Side-chain chemistry of a minibinder against a DUF262 domain-containing protein

A surface that mixes hydrophobic and polar groups poses a problem of balance: a binder must cover the former without stranding the latter away from water. The site studied here, on a DUF262 domain-containing protein from Gammaproteobacteria, was of this kind, with aromatic and aliphatic side chains among charged residues and accessible backbone. None of the binders was made or assayed, and all structures and binding effects are computed predictions.

Target sequence: MAGANKIMSSNPRLASLLSDVERGNIKIPAFQRDYVWIDEQIMGLLDSIYCGYPVGSLLLWSTREELKHERNVGGFNLPSLADEYPVSYVLDGQQRLTTLFGVFNSDKDTNDKELAARFNVCFIPSTKEFVHASVADPTNSINLNAILDTTKLLPEMQKFSTEDQKEIAALTEKI

Starting binder, 63 residues: GESLSPAEAEIIALSLRKQVPSLSRSELQRIYNFFKENVSDDDDDDEVKAFEALLERLIRQRQ

The binder initially met the target with two helices and their adjoining loops. The first helix ran past the target's Leu67, Trp61 and Ile7, and the second faced its Ser9, Leu59, Asp92, Leu91 and Phe31. Each trial applied one or more swaps to the parent, the best design up to that point, and was compared with it. Swapped residues always belong to the binder.

(1) Alanine in place of Glu27, with leucine in place of Phe34, was predicted to disfavor complex formation strongly. In the parent's second helix, Glu27 had hydrogen-bonded to the target's Ser9, and Phe34 had rested against its Phe31 and Leu91. The variant could not be placed reliably on the target. Both side chains became smaller, but their effects could not be separated.

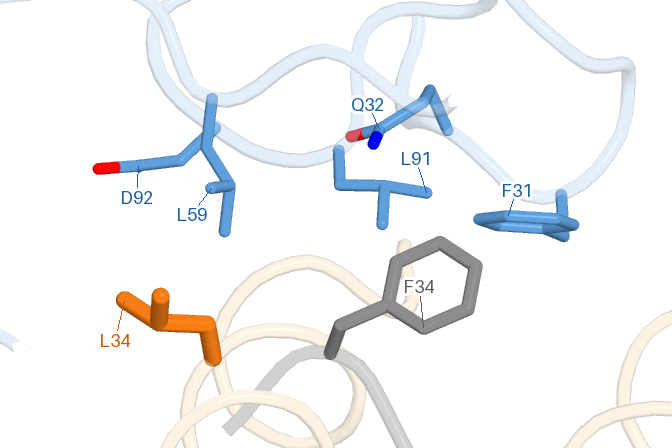
Leucine in place of Phe34 near the target's Phe31 and Leu91, with the old side chain gray, the new one orange and target residues blue. Here and below, any dashes link polar atoms that lie close in one sampled model; some don't hold up in repeat predictions, and the text doesn't count them.

(2) The computed outcome of isoleucine in place of Glu2 and asparagine in place of Arg30 was a greatly destabilized complex, with no dependable binding geometry. Glu2, in the opening loop, had only grazed the target's Phe31. Arg30 had formed a salt bridge with the target's Asp92, hydrogen-bonded to the side chain and backbone of Ser57, and lain against Leu59, albeit near the like-charged Arg96. Short, neutral asparagine could hardly reproduce this network, making it the likelier cause.

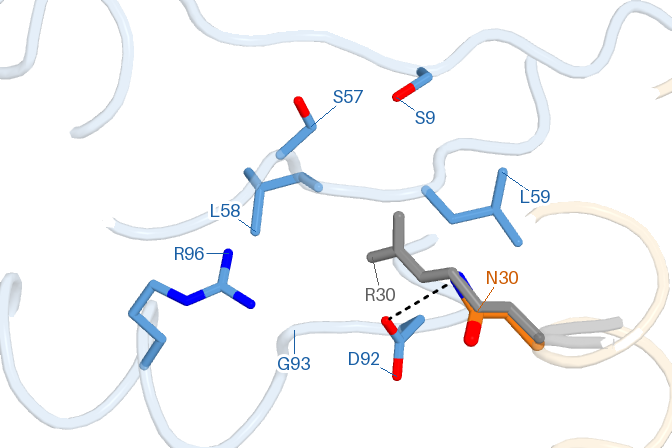
Asparagine in place of Arg30, with the target's Ser57, Leu59, Asp92 and Arg96.

(3) Asparagine in place of both Glu2 and Arg17, with methionine in place of Leu4, was expected to weaken binding severely. No credible arrangement emerged. Leu4 had leaned on the target's Phe31 from the opening loop, whereas Arg17, in the first helix, had no lasting target contact. The old contacts offered little explanation for so large a loss.

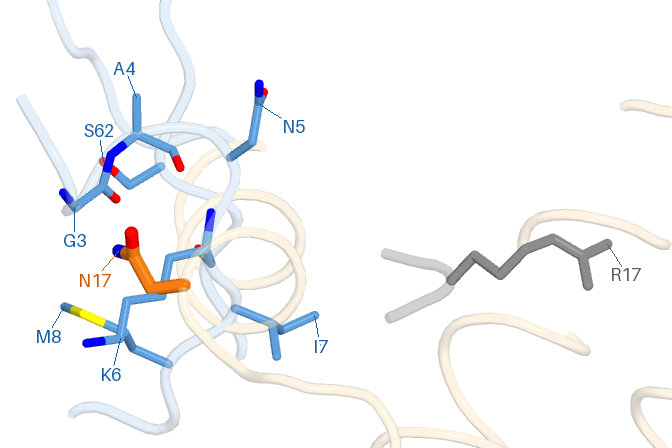
Asparagine in place of Arg17, overlaid on the parent's pose, with the target's Asn5, Lys6 and Ile7.

(4) Lysine in place of Glu8, valine in place of Ile11 and phenylalanine in place of Leu16 seemed to diminish predicted affinity sharply, leaving the binder's position uncertain. All three lay in the first helix. Glu8 had contacted the target's Leu67 and hydrogen-bonded to the Lys68 backbone, Ile11 had touched Trp61 and Glu65, and Leu16 had spanned Ile7 and Trp61. Charge reversal near a target lysine or altered packing could each have been responsible.

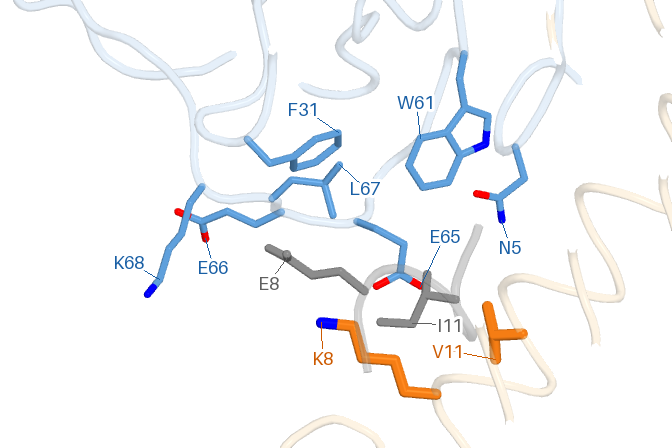
Lysine in place of Glu8 and valine in place of Ile11, overlaid on the parent's pose, with the target's Trp61, Glu65, Leu67 and Lys68.

(5) Aspartate in place of Glu8 likely left complex formation about the same in the model, and was not adopted. The shorter acid still met the target's Leu67 but lost the hydrogen bond to the Lys68 backbone, while the binder's Ile11 lost contact with the target's Trp61. Neither interaction appeared essential.

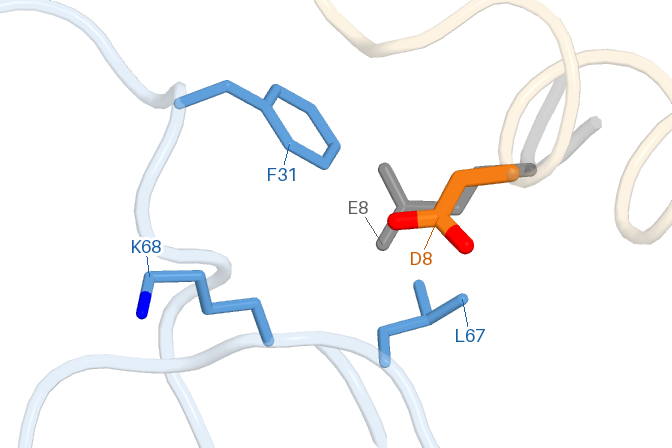
Aspartate in place of Glu8, beside the target's Leu67 and Lys68.

(6) The predicted outcome of asparagine in place of Gln19 was a less stable complex. In the first helix, glutamine had lain against the target's Lys6 and Ile7 and hydrogen-bonded to the Ile7 backbone. Asparagine, one methylene shorter, only brushed Asn5, Lys6 and Ile7, and the binder's Ile11 again parted from the target's Trp61. Position 19 apparently needed enough reach or nonpolar surface to cover this strand.

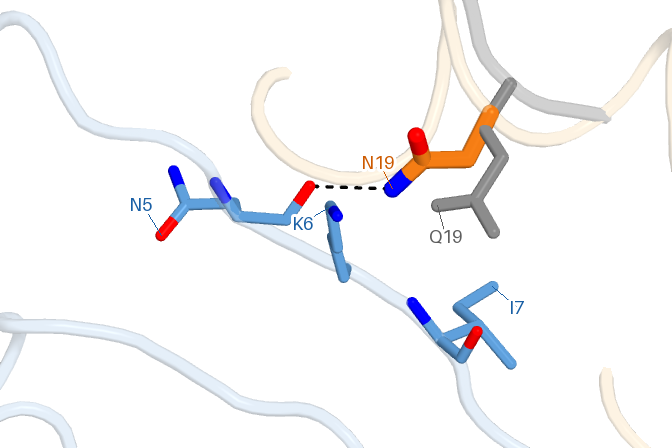
Asparagine in place of Gln19, with the target's Asn5, Lys6 and Ile7.

(7) Methionine in place of both Leu4 and Ile12, with alanine in place of Ser15, was expected to improve binding, and this variant became the parent. Met4 stayed on the target's Phe31, and Ala15 on Asn5 and Trp61. Met12 kept isoleucine's contact with Trp61 and also reached Leu91. Elsewhere, the binder's Glu27 gained contact with the target's Leu59, while Ile11 left Trp61. Methionine's flexible reach and alanine's preference for helices may both have helped, although no swap was tested alone.

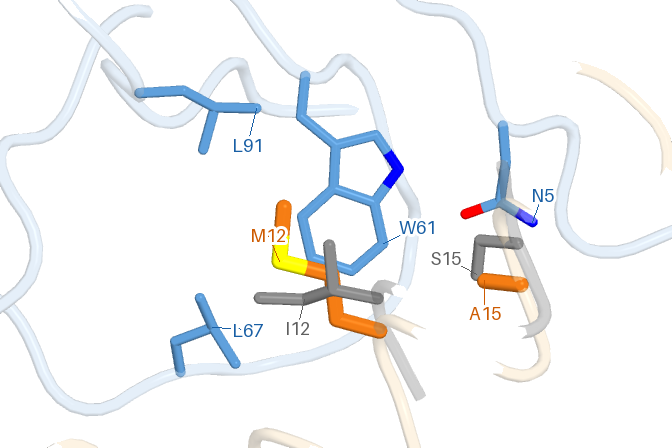
Alanine in place of Ser15 and methionine in place of Ile12, with the target's Asn5, Trp61 and Leu91.

(8) Lysine in place of Glu8 and asparagine in place of Leu16 seemed to diminish computed affinity greatly, and no trustworthy complex was obtained. The first swap put positive charge at a position beside the target's Lys68. The second put a polar amide where leucine had covered its Ile7 and Trp61. Either could have been costly, and as in trial 4, lysine's own effect remained unresolved.

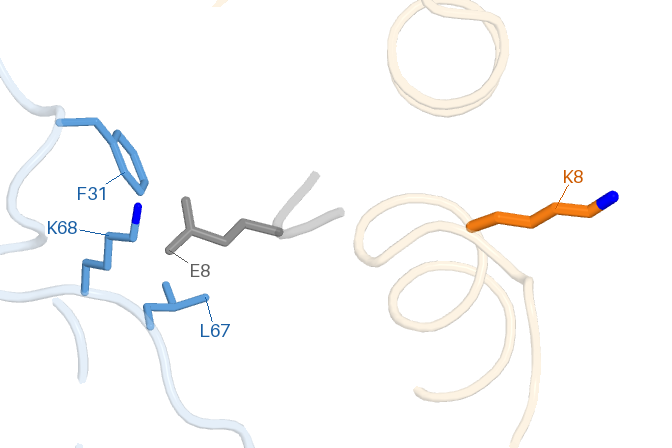
Lysine in place of Glu8, overlaid on the parent's pose, near the target's Leu67 and Lys68.

(9) Aspartate in place of Glu2, valine in place of Glu27 and glutamine in place of Arg30 likely disfavored complex formation, according to the model. Asp2 remained peripheral, and Val27 kept contact with the target's Leu59 without bonding to Ser9. Gln30 still met Leu59 and hydrogen-bonded to Asp92, but the salt bridge and both bonds to Ser57 were gone. A neutral amide was plausibly an incomplete substitute for arginine, though the other swaps may have contributed.

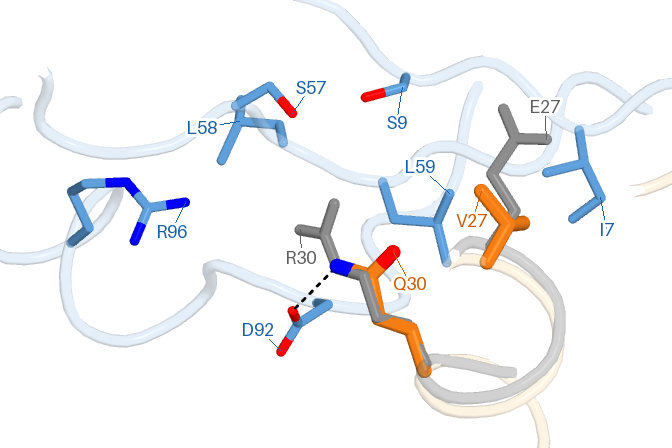
Glutamine in place of Arg30 and valine in place of Glu27, with the target's Ser9, Ser57, Leu59 and Asp92.

(10) The modelled outcome of tyrosine in place of Asn38 was an essentially unchanged stability, so the parent was retained. This second-helix position kept its contact with the target's Phe31, added Gln32 and hydrogen-bonded to Gln94. The binder's Met4 also reached the target's Leu67. These additional contacts brought no evident benefit.

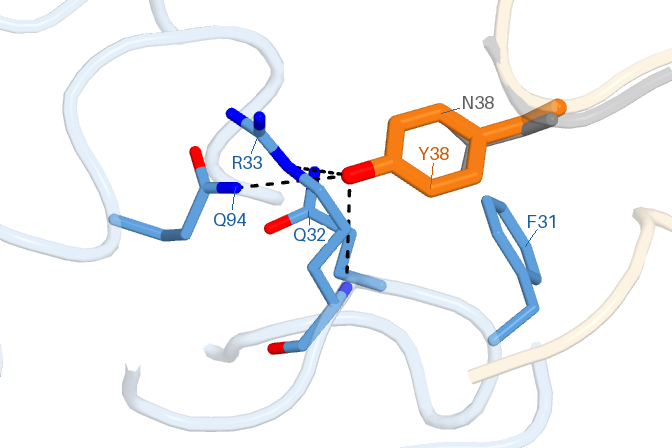
Tyrosine in place of Asn38, with the target's Phe31, Gln32 and Gln94.

(11) Tyrosine in place of Ser3 was expected to improve binding, and was carried forward. Both residues merely skimmed the target's Phe31 from the opening loop. The gain belonged to this single swap, but the contacts did not explain it.

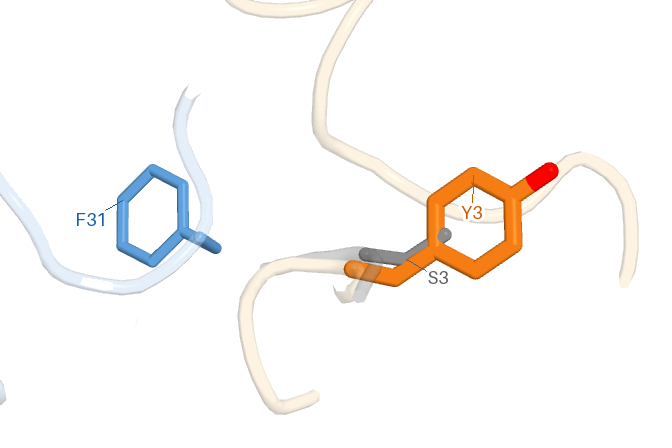
Tyrosine in place of Ser3, near the target's Phe31.

(12) Asparagine in place of both Tyr3 and Met4, with leucine in place of Phe34, seemed to diminish predicted affinity drastically. The variant had no well-defined placement. All three original residues had bordered the target's Phe31, Tyr3 only lightly, and Phe34 had also met Gln32 and Leu91. Withdrawing so much hydrophobic surface from around one aromatic ring was a plausible cause.

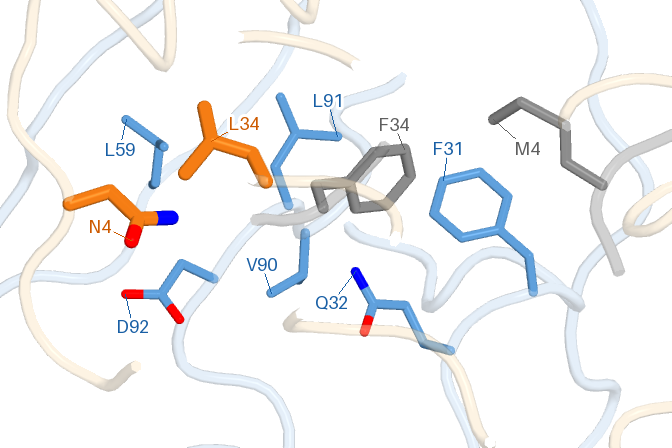
Leucine in place of Phe34 and asparagine in place of Met4, with the target's Phe31, Gln32 and Leu91.

(13) Leucine in place of Gln19 and isoleucine in place of Glu27 likely favored complex formation in the prediction, and both passed into the new parent. Leu19 lay against the target's Asn5, Lys6 and Ile7, and Ile27 against Leu59. The hydrogen bonds to the Ile7 backbone and Ser9 were lost, suggesting that nonpolar packing, which spares the cost of desolvating polar groups, more than compensated. Asparagine's poor showing in trial 6 thus probably reflected loose packing. Neither swap could be credited alone.

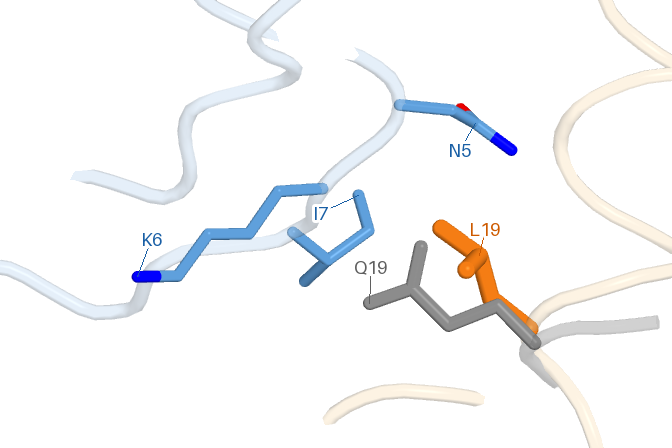
Leucine in place of Gln19, with the target's Asn5, Lys6 and Ile7.

(14) The computed outcome of isoleucine in place of Gly1, glycine in place of Leu19 and valine in place of Asn38 was severe destabilization, without a reliable bound structure. Gly1 had been marginally in contact with the target's Phe31, Gln32 and Asp34, and Asn38 had adjoined Phe31. Glycine at 19 was the strongest suspect, since it removed the side chain covering the target's Asn5 to Ile7 and tends to loosen helices.

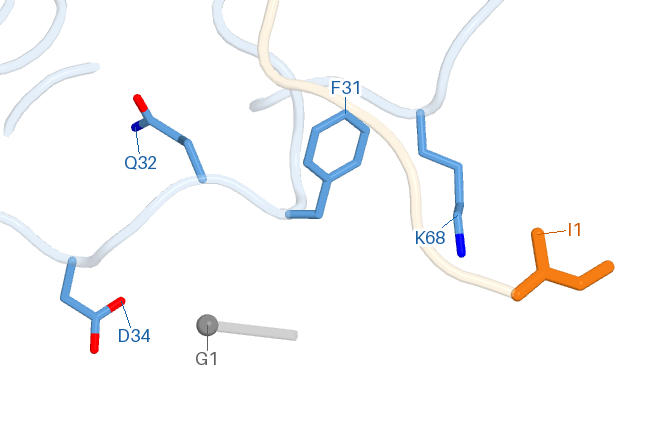
Isoleucine in place of Gly1, overlaid on the parent's pose, with the target's Phe31, Gln32 and Asp34.

(15) Isoleucine in place of Ala15 was expected to weaken binding. Alanine had sat against the target's Trp61, with its backbone hydrogen-bonded to Asn5. Isoleucine touched Asn5, Trp61 and Glu65, but that bond disappeared, and the binder's Leu19 lost contact with the target's Ile7. The bulkier, branched side chain probably kept the helix from seating closely.

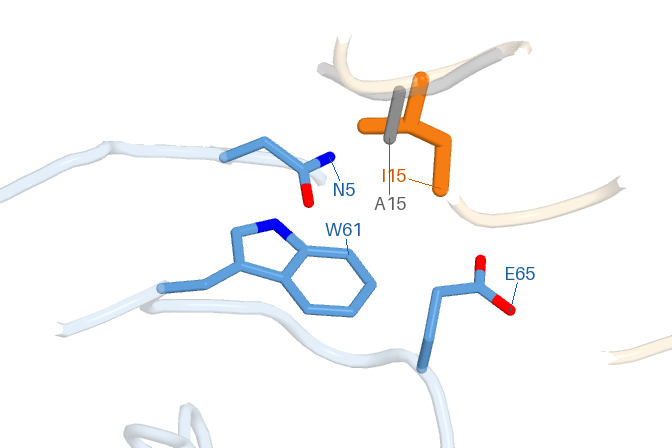
Isoleucine in place of Ala15, with the target's Asn5, Trp61 and Glu65.

(16) Asparagine in place of Ile11, with tyrosine in place of both Ile31 and Asn38, seemed to diminish modelled affinity greatly, and no convincing docking resulted. Ile11 had contacted the target's Glu65, and Ile31, in the second helix, its Ile7. Tyrosine at 38 had been tolerated in an earlier parent, so suspicion fell on crowding at 31 or the loss of a nonpolar side chain at 11.

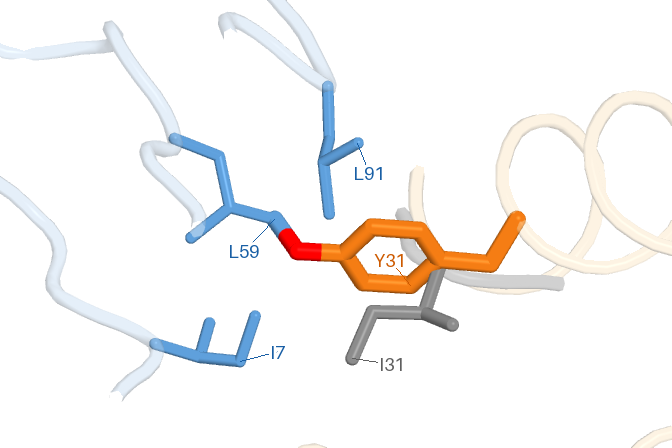
Tyrosine in place of Ile31, with the target's Ile7, Leu59 and Leu91.

(17) Tyrosine in place of both Ala15 and Phe34, with leucine in place of Arg30, was predicted to disfavor complex formation heavily. The binding mode could not be established. The swaps put a large ring where alanine had fitted against the target's Trp61, added a hydroxyl where phenylalanine had met Phe31 and Leu91, and removed the polar partner of Ser57 and Asp92. Any of these might have sufficed.

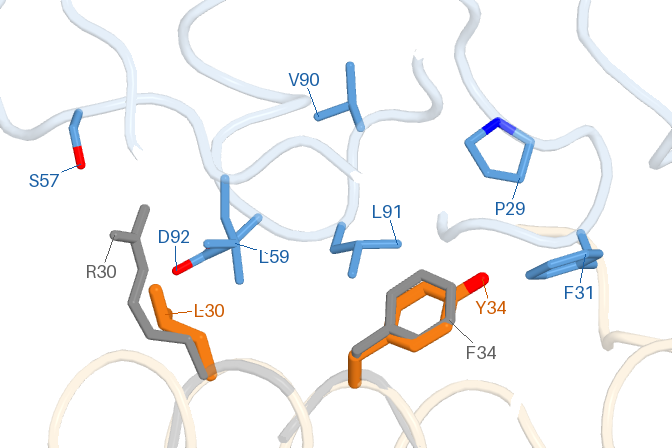
Leucine in place of Arg30 and tyrosine in place of Phe34, overlaid on the parent's pose, with the target's Phe31, Ser57, Leu91 and Asp92.

(18) The predicted outcome of arginine in place of Glu2, tyrosine in place of Met12 and alanine in place of Leu16 was a far less stable complex. Arg2 preserved the contact Glu2 now had with the target's Phe31, adding a salt bridge to Glu70 and a hydrogen bond to the Ala30 backbone. Tyr12 retained Trp61 and Leu91. Ala16, however, lost Trp61 and scarcely reached Ile7. The gap left by leucine probably outweighed the new polar bonds, although tyrosine's bulk may also have mattered.

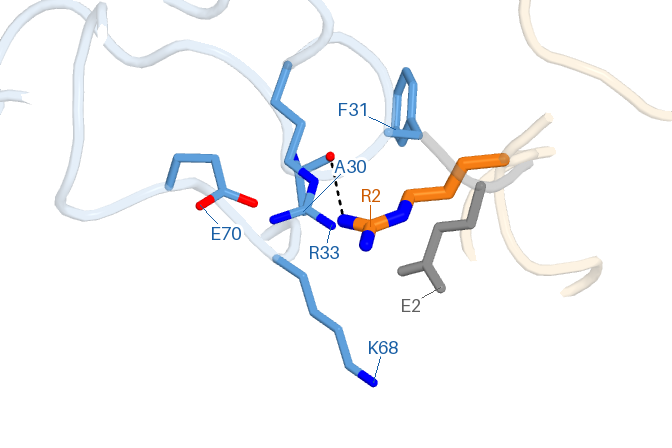
Arginine in place of Glu2, with the target's Ala30, Phe31 and Glu70.

The best design overall came from trial 13 and differed from the start by Tyr3, Met4, Met12, Ala15, Leu19 and Ile27. It was predicted to bind far better than the starting binder, with a confidently modelled interface.

Final binder: GEYMSPAEAEIMALALRKLVPSLSRSILQRIYNFFKENVSDDDDDDEVKAFEALLERLIRQRQ

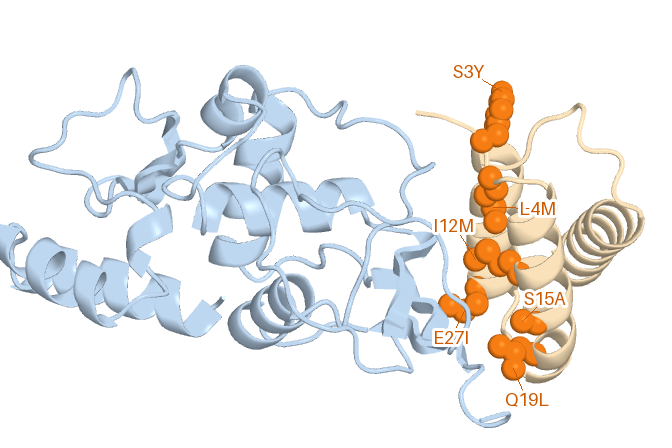
The final complex, with the target pale blue, the binder pale orange and side chains differing from the start as orange spheres.

The predictions favored continuous hydrophobic coverage of this target around a polar anchor. The binder's Met12 and Leu16 covered the target's Trp61, while Leu16, Leu19, Leu23 and Ile31 gathered around Ile7, and Ile27 met Leu59. Met4 and Phe34 flanked the target's Phe31, with Phe34 and Met12 also reaching Leu91. The anchor was Arg30, whose length and charge suited the target's Asp92 and Ser57. Position 15 favored a small side chain, position 8 accepted either acid, and tyrosine was preferred to serine at 3 for reasons that remained unclear.

On their own, bulky isoleucine at 15 and short, polar asparagine at 19 were disfavored. The predictions also argued against replacing Leu16, Arg30 or Phe34 and against lysine at 8, though these changes were only tried alongside others. Added hydrogen bonds and salt bridges at the rim brought no evident gain, and close nonpolar fit appeared to be the better guide.